Biochemist: The target is a sugar-binding domain-containing protein from Bradyrhizobium sp., or possibly one domain of it.

Its sequence is: LPFLMSSEKERDQMLRLQPIAHVRALAAKADVRLVGIGQMDQHAQILVDGFVTREELHDMMRRGAAGELTGWVFDTAGKIIDGGTNRRLTSVPPRIPAAALTVGAAVGKGKIPAIKAALKGRLINGLITDEATAAAILRG

The starting design is a 77-residue minibinder: SYHISKIRPERTKDDDGNDVLNVRLTLTDDDGNEIIFDVRIVKDKKTGKFTARITDVKITDEDLADERPGRYVLIEN

Predicted complex (target, then binder):
Amino acid sequence: LPFLMSSEKERDQMLRLQPIAHVRALAAKADVRLVGIGQMDQHAQILVDGFVTREELHDMMRRGAAGELTGWVFDTAGKIIDGGTNRRLTSVPPRIPAAALTVGAAVGKGKIPAIKAALKGRLINGLITDEATAAAILRG
Amino acid sequence: SYHISKIRPERTKDDDGNDVLNVRLTLTDDDGNEIIFDVRIVKDKKTGKFTARITDVKITDEDLADERPGRYVLIEN
Repeated sequence: LPFLMSSEKERDQMLRLQPIAHVRALAAKADVRLVGIGQMDQHAQILVDGFVTREELHDMMRRGAAGELTGWVFDTAGKIIDGGTNRRLTSVPPRIPAAALTVGAAVGKGKIPAIKAALKGRLINGLITDEATAAAILRG
Repeated sequence: SYHISKIRPERTKDDDGNDVLNVRLTLTDDDGNEIIFDVRIVKDKKTGKFTARITDVKITDEDLADERPGRYVLIEN
């Protein structure tokens, strides 16, 4: 159900549907979350998958985007960015600080800024990664 | 860089009756190489606390097989 709609208007219409409201309430209650952490650069999966245009990605980068988690874009401090693509999401926002077991999974150099920001912002309280990525995170 | 491409959860119980969630996470890069993490999450039925551990890692890229893939679960209060 996590969903980046094509516009804020379409997102608002989707949220008014009763089955969507029910599913979002269940997701907000989850005791354990395993989530991917996305980079917000030219290799962003949301760009590759066609959910945003290059212009929209660049707009979020200008707003200070460091990473993305369940579609929600956050800055280098791990704060959710106001506006932009975040206005089009139907997924439940991350709880800040993470109150349940929330484990991020990400591997690779391109993910390092996003992982650092997610940890700093307390968007995750566990991390699955490889040794090389972990070492790079600890150096900085 | 790798992104999650598949998640397969399976619910079960351990010998003590604790709820267990076994999750297979598939991460894929742009070239189609995969890293597969098997993760076991246990909820202690007496305390309600969760623990998570990586129980297996598989890598399909032959060049990456010489690297020691990280299997970290970072738990913070």

Where does it sit on the target?

Structural biologist: It covers a largely hydrophobic patch of strands that includes the target's Val32, Leu34, Val35, Leu101 and Ile128, along with Val107 in a loop. The target's Asp31, Gln45 and Lys111 offer polar partners. The structures and all effects on binding are computed estimates, with no experimental test behind them.

Biochemist: What does H3R do?

Structural biologist: It is predicted to weaken binding. The binder's His3, in the first strand, rests against the target's Gln45 and hydrogen bonds to it. Arginine keeps the contact but loses the bond, suggesting that the compact imidazole places its polar atoms better.

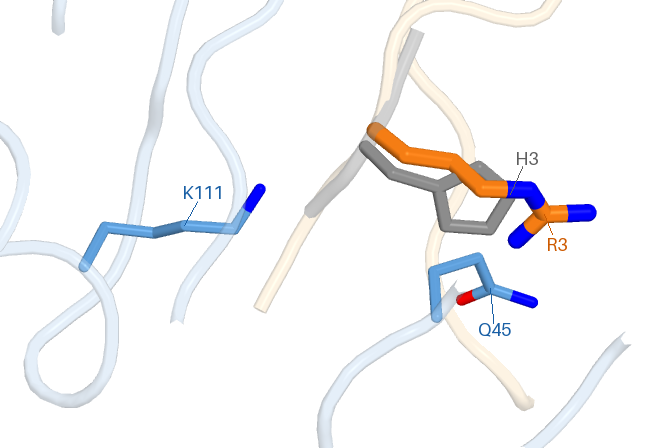
H3R near the target's Gln45 and Lys111, with the old side chain gray, the new one orange and target residues blue. Here and below, any dashes link polar atoms that lie close in one sampled model; the text follows the consensus of the predictions, so the two can differ.

Biochemist: And P69F, in a binder loop?

Structural biologist: Computed binding stays about level. Proline has no consistent partner, whereas phenylalanine meets the target's Asp130, and the binder's Val39 picks up the target's Ile128. An aromatic ring probably gains little from a charged aspartate.

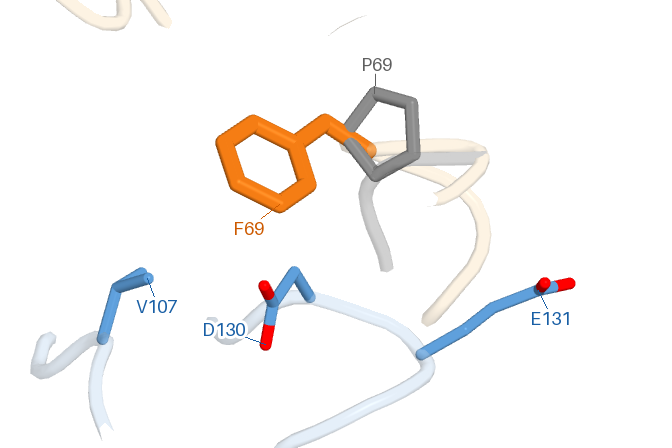
P69F with the target's Val107, Asp130 and Glu131.

Biochemist: How does K43L fare?

Structural biologist: Predicted affinity is about the same. Lys43, in the binder's third strand, forms a salt bridge with the target's Asp31, and leucine offers no lasting contact in its place. The bridge seems to contribute little, as is common for ion pairs that compete with water.

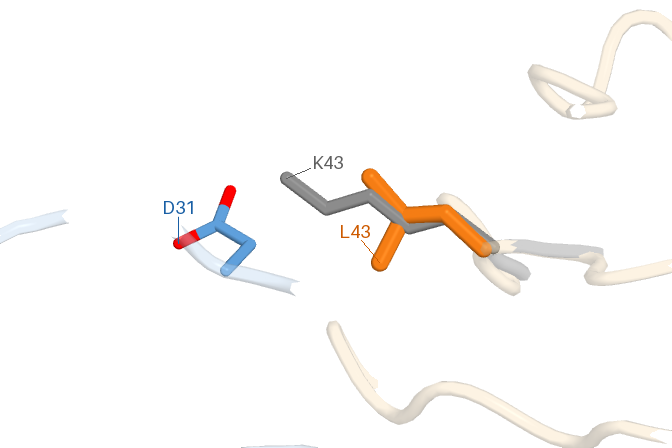
K43L beside the target's Asp31.

Biochemist: What about Y2F/V23Q/K43G?

Structural biologist: Computed binding goes down sharply, and the variant cannot be placed reliably on the target. Beforehand, the binder's Tyr2, Val23 and Lys43 meet the target's Val107, Leu34 and Asp31, respectively. Putting a polar glutamine against leucine is a plausible cause, but the three mutations aren't separated here.

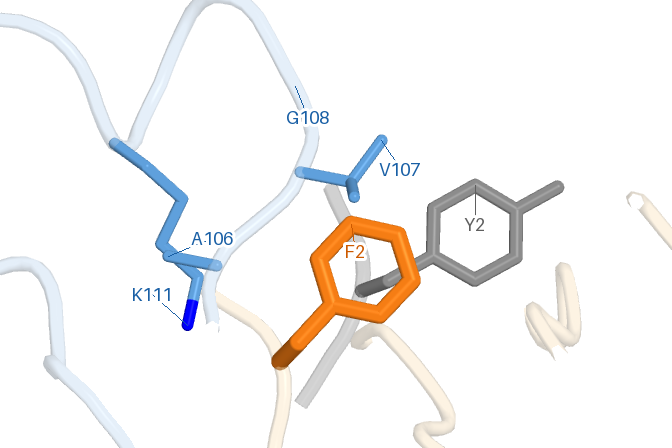
Y2F, laid onto the earlier design's pose, with the target's Ala106, Val107, Gly108 and Lys111.

Biochemist: What happens with V73Y, in the binder's fifth strand?

Structural biologist: Predicted affinity is higher. Valine only grazes the target's Leu127 and Ile128, while tyrosine reaches Ala134 on a target helix. The binder's Phe50 also gains contact with the target's Ala100. The larger side chain appears to cover surface that valine cannot reach, and this variant becomes the current lead.

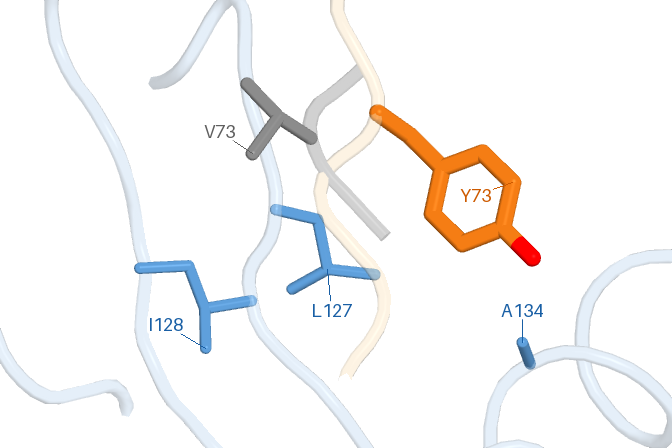
V73Y with the target's Leu127, Ile128 and Ala134.

Biochemist: On that background, what does Y2F/Y72F/L74Y give?

Structural biologist: Little change in computed binding, so it isn't kept. The binder's Phe2 preserves tyrosine's contacts with the target's Val107 and Lys111, whose hydrogen bonds use the binder's backbone. Binder positions 72 and 74 lack stable contacts in the current lead. Phe72 now meets the target's Asp130, and Tyr74 its Val103 and Gly126, without net benefit.

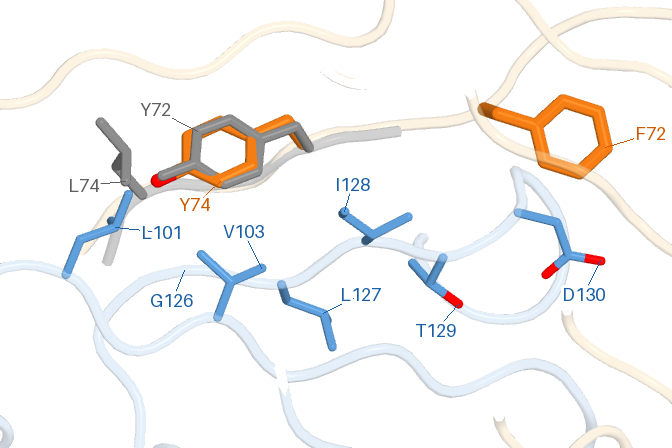
L74Y and Y72F near the target's Val103, Gly126 and Asp130, with the old binder laid onto the new pose.

Biochemist: And L21S, in the binder's second strand?

Structural biologist: Predicted affinity hardly moves. Neither leucine nor serine engages the target consistently here. The binder's Phe50 and Arg71 lose contact with the target's Ala100 and Glu131, respectively, apparently at little cost. Leucine stays.

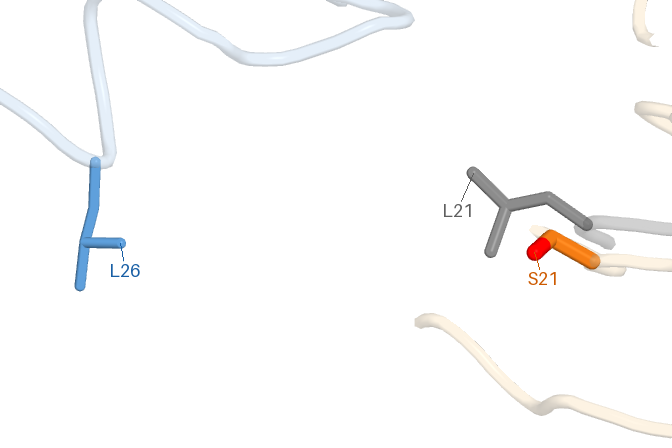
L21S with the target's Leu26.

Biochemist: What does Y2D do?

Structural biologist: Computed binding goes down. Aspartate in the binder's opening loop makes a salt bridge with the target's Lys111, but gives up tyrosine's packing and backbone pairing with the target's Val107. The binder shifts, and its His3 loses the hydrogen bond to the target's Gln45. A charge pair seems a poor substitute for a ring that helps seat this segment.

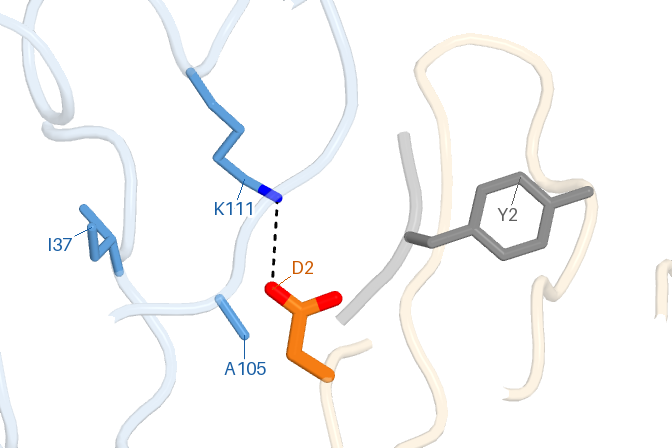
Y2D near the target's Ile37, Ala105 and Lys111, with the old binder laid onto the new pose.

Biochemist: How about R8S/L25I/Y73W?

Structural biologist: Together they are predicted to weaken binding. Binder position 8 has no regular partner either way. At binder position 25, isoleucine only brushes the target's Leu34, where leucine sits against it. The binder's Trp73 retains the target's Ala134 and adds a backbone hydrogen bond with its Thr129. Looser packing at 25 could be responsible, though no mutation is isolated.

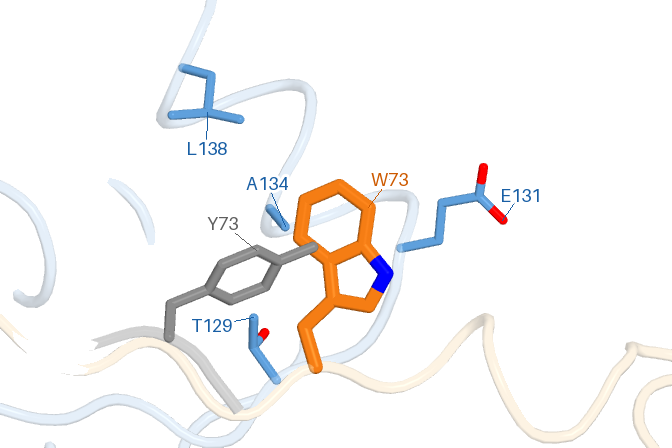
Y73W near the target's Thr129, Glu131, Ala134 and Leu138, with the old binder laid onto the new pose.

Biochemist: And L27F?

Structural biologist: Predicted affinity is far lower, with no dependable bound arrangement. Leu27, in the binder's second strand, lies against the target's Val107. Phenylalanine is also hydrophobic, so the likely problem is shape, with a broad, rigid ring crowding a space that suits leucine.

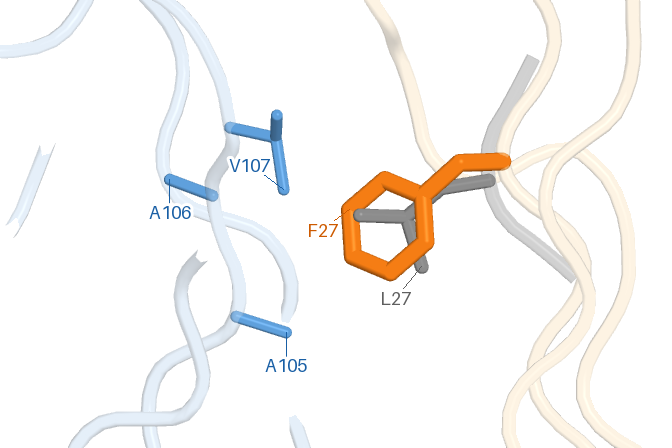
L27F with the target's Ala105, Ala106 and Val107.

Biochemist: What comes of R11K?

Structural biologist: Computed binding is essentially unchanged. The swap preserves the positive charge in the binder's first strand, and neither side chain holds a contact with the target.

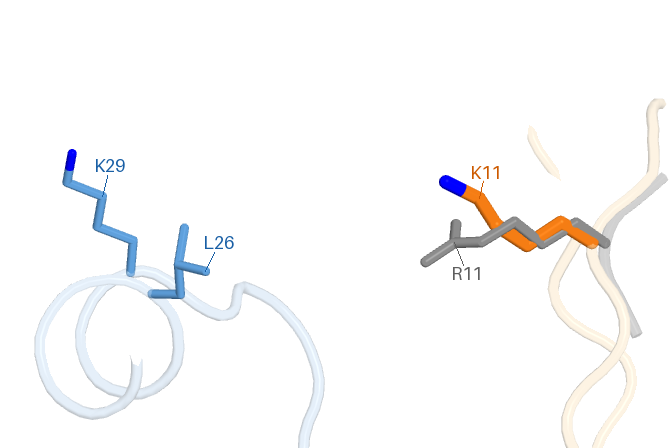
R11K with the target's Leu26 and Lys29.

Biochemist: And I7K, in the same strand?

Structural biologist: It is predicted to weaken binding greatly. Isoleucine only skims the target's Leu34, and lysine finds no stable partner. The binder moves, however: its Tyr2 loses backbone pairing with the target's Val107, and its Ser1 loses a hydrogen bond to the target's Gln39. New contacts elsewhere don't compensate. Ile7 may support the binder's own fold, or charge may be unwelcome so near the hydrophobic patch.

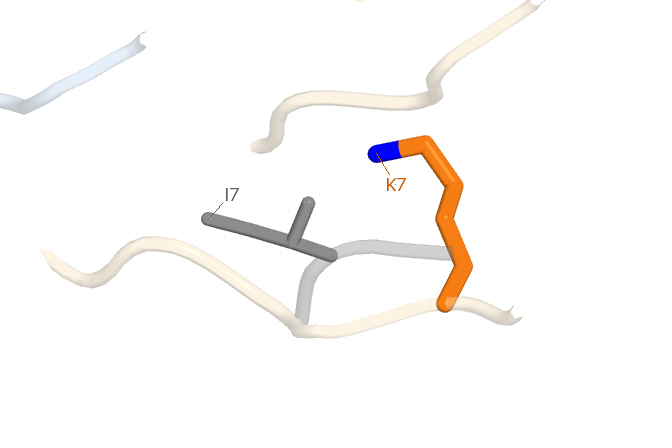
I7K, with the old binder laid onto the new pose and no target residue close enough to draw.

Biochemist: What about R68N?

Structural biologist: Predicted affinity remains similar, and the current lead stands. Neither residue in this binder loop settles against the target. Elsewhere, the binder's Tyr73 gains the target's Asp130, while the binder's Ile35 lets go of the target's Val107.

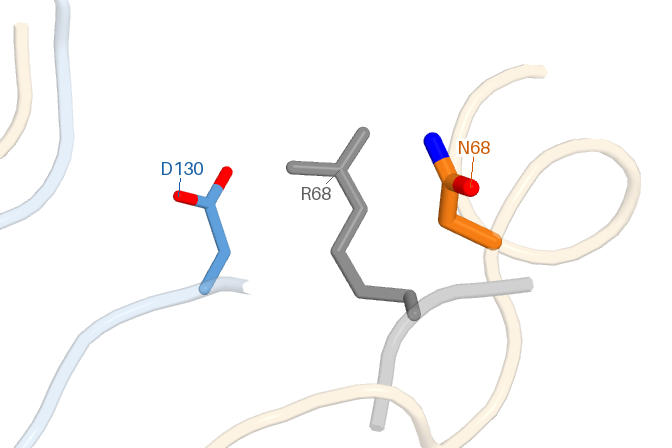
R68N with the target's Asp130.

Biochemist: How does I4M fare?

Structural biologist: Computed binding goes up, and the mutation joins V73Y in the current lead. Ile4, in the binder's first strand, touches the target's Val35, Gly36 and Ala105. Methionine keeps the first two, and the binder's Leu27 takes over Ala105, although the binder's Ser1 loses its bond to the target's Gln39. A flexible, unbranched chain may fit more comfortably, but the contacts alone don't explain the gain.

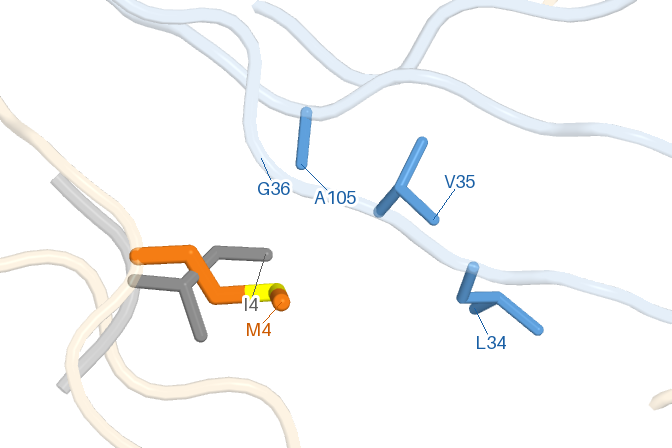
I4M with the target's Leu34, Val35, Gly36 and Ala105.

Biochemist: What does H3R do with methionine next door?

Structural biologist: Predicted affinity is lower again. Arginine still touches the target's Gln45 without histidine's hydrogen bond. The binder's Ser1 also loses the target's Gly110 and Lys111, and the binder's Tyr2 loses backbone pairing with the target's Val107. Histidine may help align this whole end.

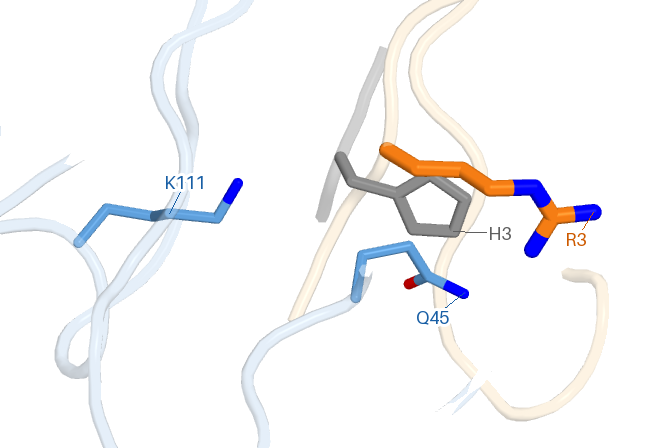
H3R beside the target's Gln45 and Lys111.

Biochemist: And the combination S1G/H3R/R8V?

Structural biologist: Computed binding goes down. Glycine at the binder's tip gives up serine's contacts with the target's Gly110 and Lys111 and scarcely reaches its Val107 and Gly108. Binder position 8 remains unengaged. Arginine again lacks the bond to the target's Gln45, so H3R could account for the decline, leaving the other effects unclear.

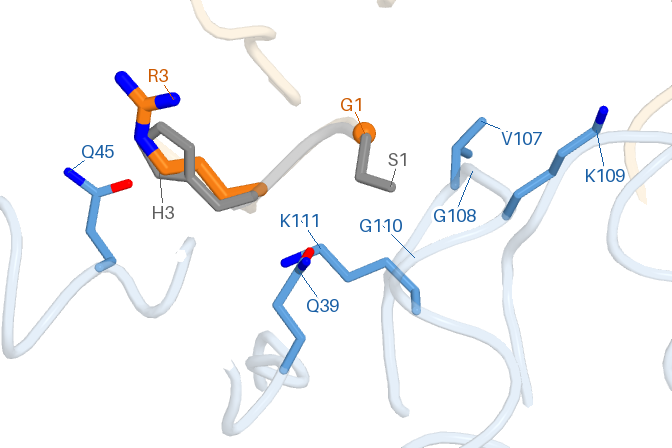
S1G and H3R with the target's Gln45, Val107, Gly108, Gly110 and Lys111.

Biochemist: What about S1G/L64Y/N77F?

Structural biologist: That set is predicted to strengthen binding, and all three enter the current lead. The binder's Gly1 again gives up serine's contacts, and position 64, in its helix, has no persistent partner before or after. At the binder's C terminus, an unengaged asparagine becomes a phenylalanine lying against the target's Leu119, Asn125 and Gly126, with a backbone hydrogen bond to Asn125. Some packing elsewhere is rearranged or lost. The new anchor is the likeliest contributor, though this variant doesn't isolate it.

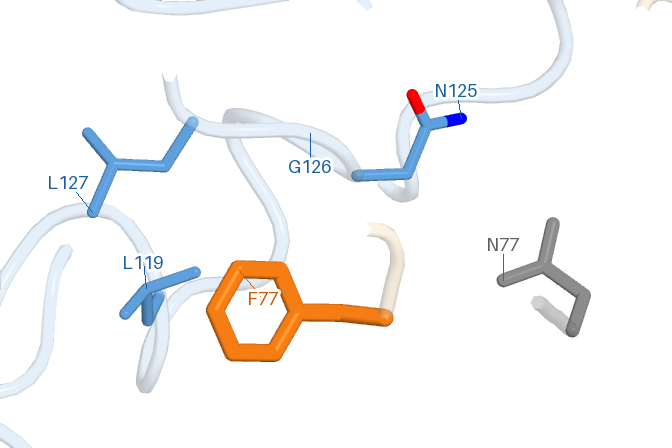
N77F near the target's Leu119, Asn125, Gly126 and Leu127, with the old binder laid onto the new pose.

Biochemist: How does L27N/F37N/Y72W turn out?

Structural biologist: Predicted affinity is much lower, and no trustworthy complex emerges. In the current lead, Leu27 covers the target's Ala106 and Val107, Phe37 covers its Ile128, and Tyr72 meets its Asp130. Two polar asparagines would probably strip away hydrophobic packing, although the bulkier tryptophan may share the blame.

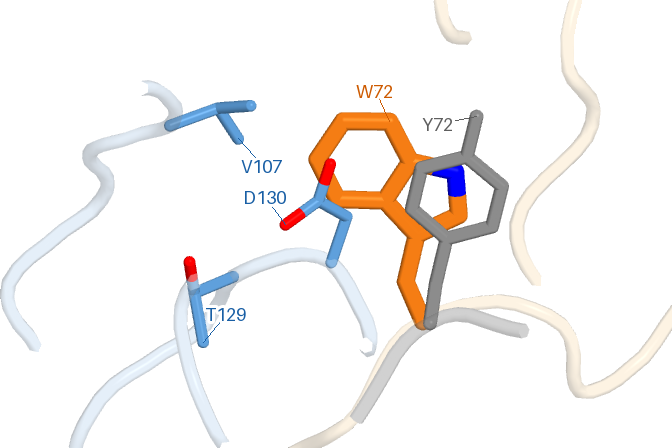
Y72W with the target's Val107, Thr129 and Asp130.

Biochemist: And F77V?

Structural biologist: Computed binding goes down, so phenylalanine stays. Valine retains contact with the target's Leu119 and Asn125, including the backbone bond, but no longer reaches its Gly126. This single mutation suggests that the ring's broader surface matters, perhaps because glycine leaves the target's backbone open to a flat side chain.

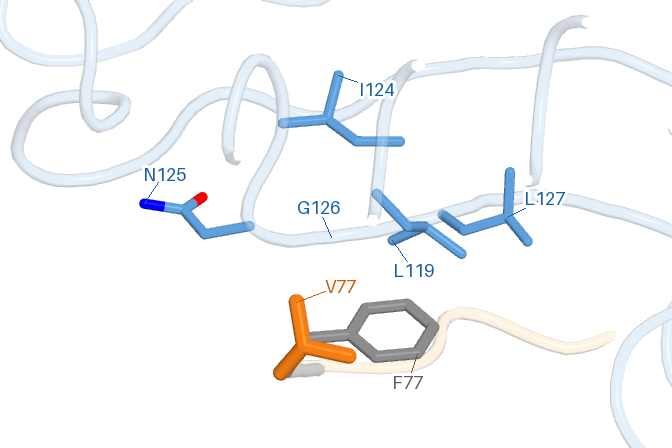
F77V with the target's Leu119, Asn125 and Gly126.

Biochemist: Which design comes out best overall?

Structural biologist: The one carrying S1G/I4M/L64Y/V73Y/N77F. Its predicted affinity is far higher than the starting design's, and its interface is modeled with confidence.

Its sequence is: GYHMSKIRPERTKDDDGNDVLNVRLTLTDDDGNEIIFDVRIVKDKKTGKFTARITDVKITDEDYADERPGRYYLIEF

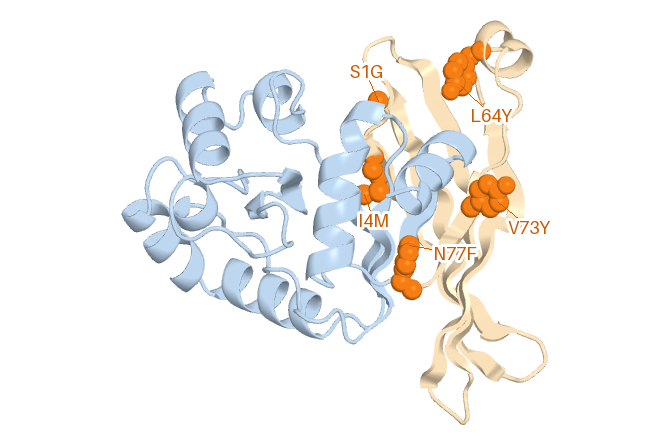
The whole final complex, with the target pale blue, the binder pale orange and side chains that differ from the start as orange spheres.

Biochemist: So what does this target want from a binder?

Structural biologist: The predictions favor a closely fitted hydrophobic face with both ends of the chain secured. Near the binder's N terminus, they favor an aromatic residue at 2 against the target's Val107, histidine at 3 for its Gln45, and methionine over isoleucine at 4 against its Val35 and Gly36. In the middle, the binder's Val23, Leu27 and Phe37 cover the target's Leu34, Val107 and Ile128, respectively, though the evidence for 23 and 37 comes from combined mutations. The binder's Ile41 and Phe50 add packing against the target's Val32 and Leu101.

Toward the C terminus, the binder's Arg71, Tyr73, Ile75 and Phe77 pair backbone to backbone with the target's Glu131, Thr129, Leu127 and Asn125. Here the predictions prefer tyrosine at 73 and phenylalanine at 77 to the smaller valine.

They disfavor aspartate at binder position 2, arginine at 3, lysine at 7, phenylalanine at 27 and, probably, polar replacements on the hydrophobic face. Salt bridges and extra contacts don't reliably raise predicted affinity, which seems to depend more on side chains that fit while preserving the backbone pairing.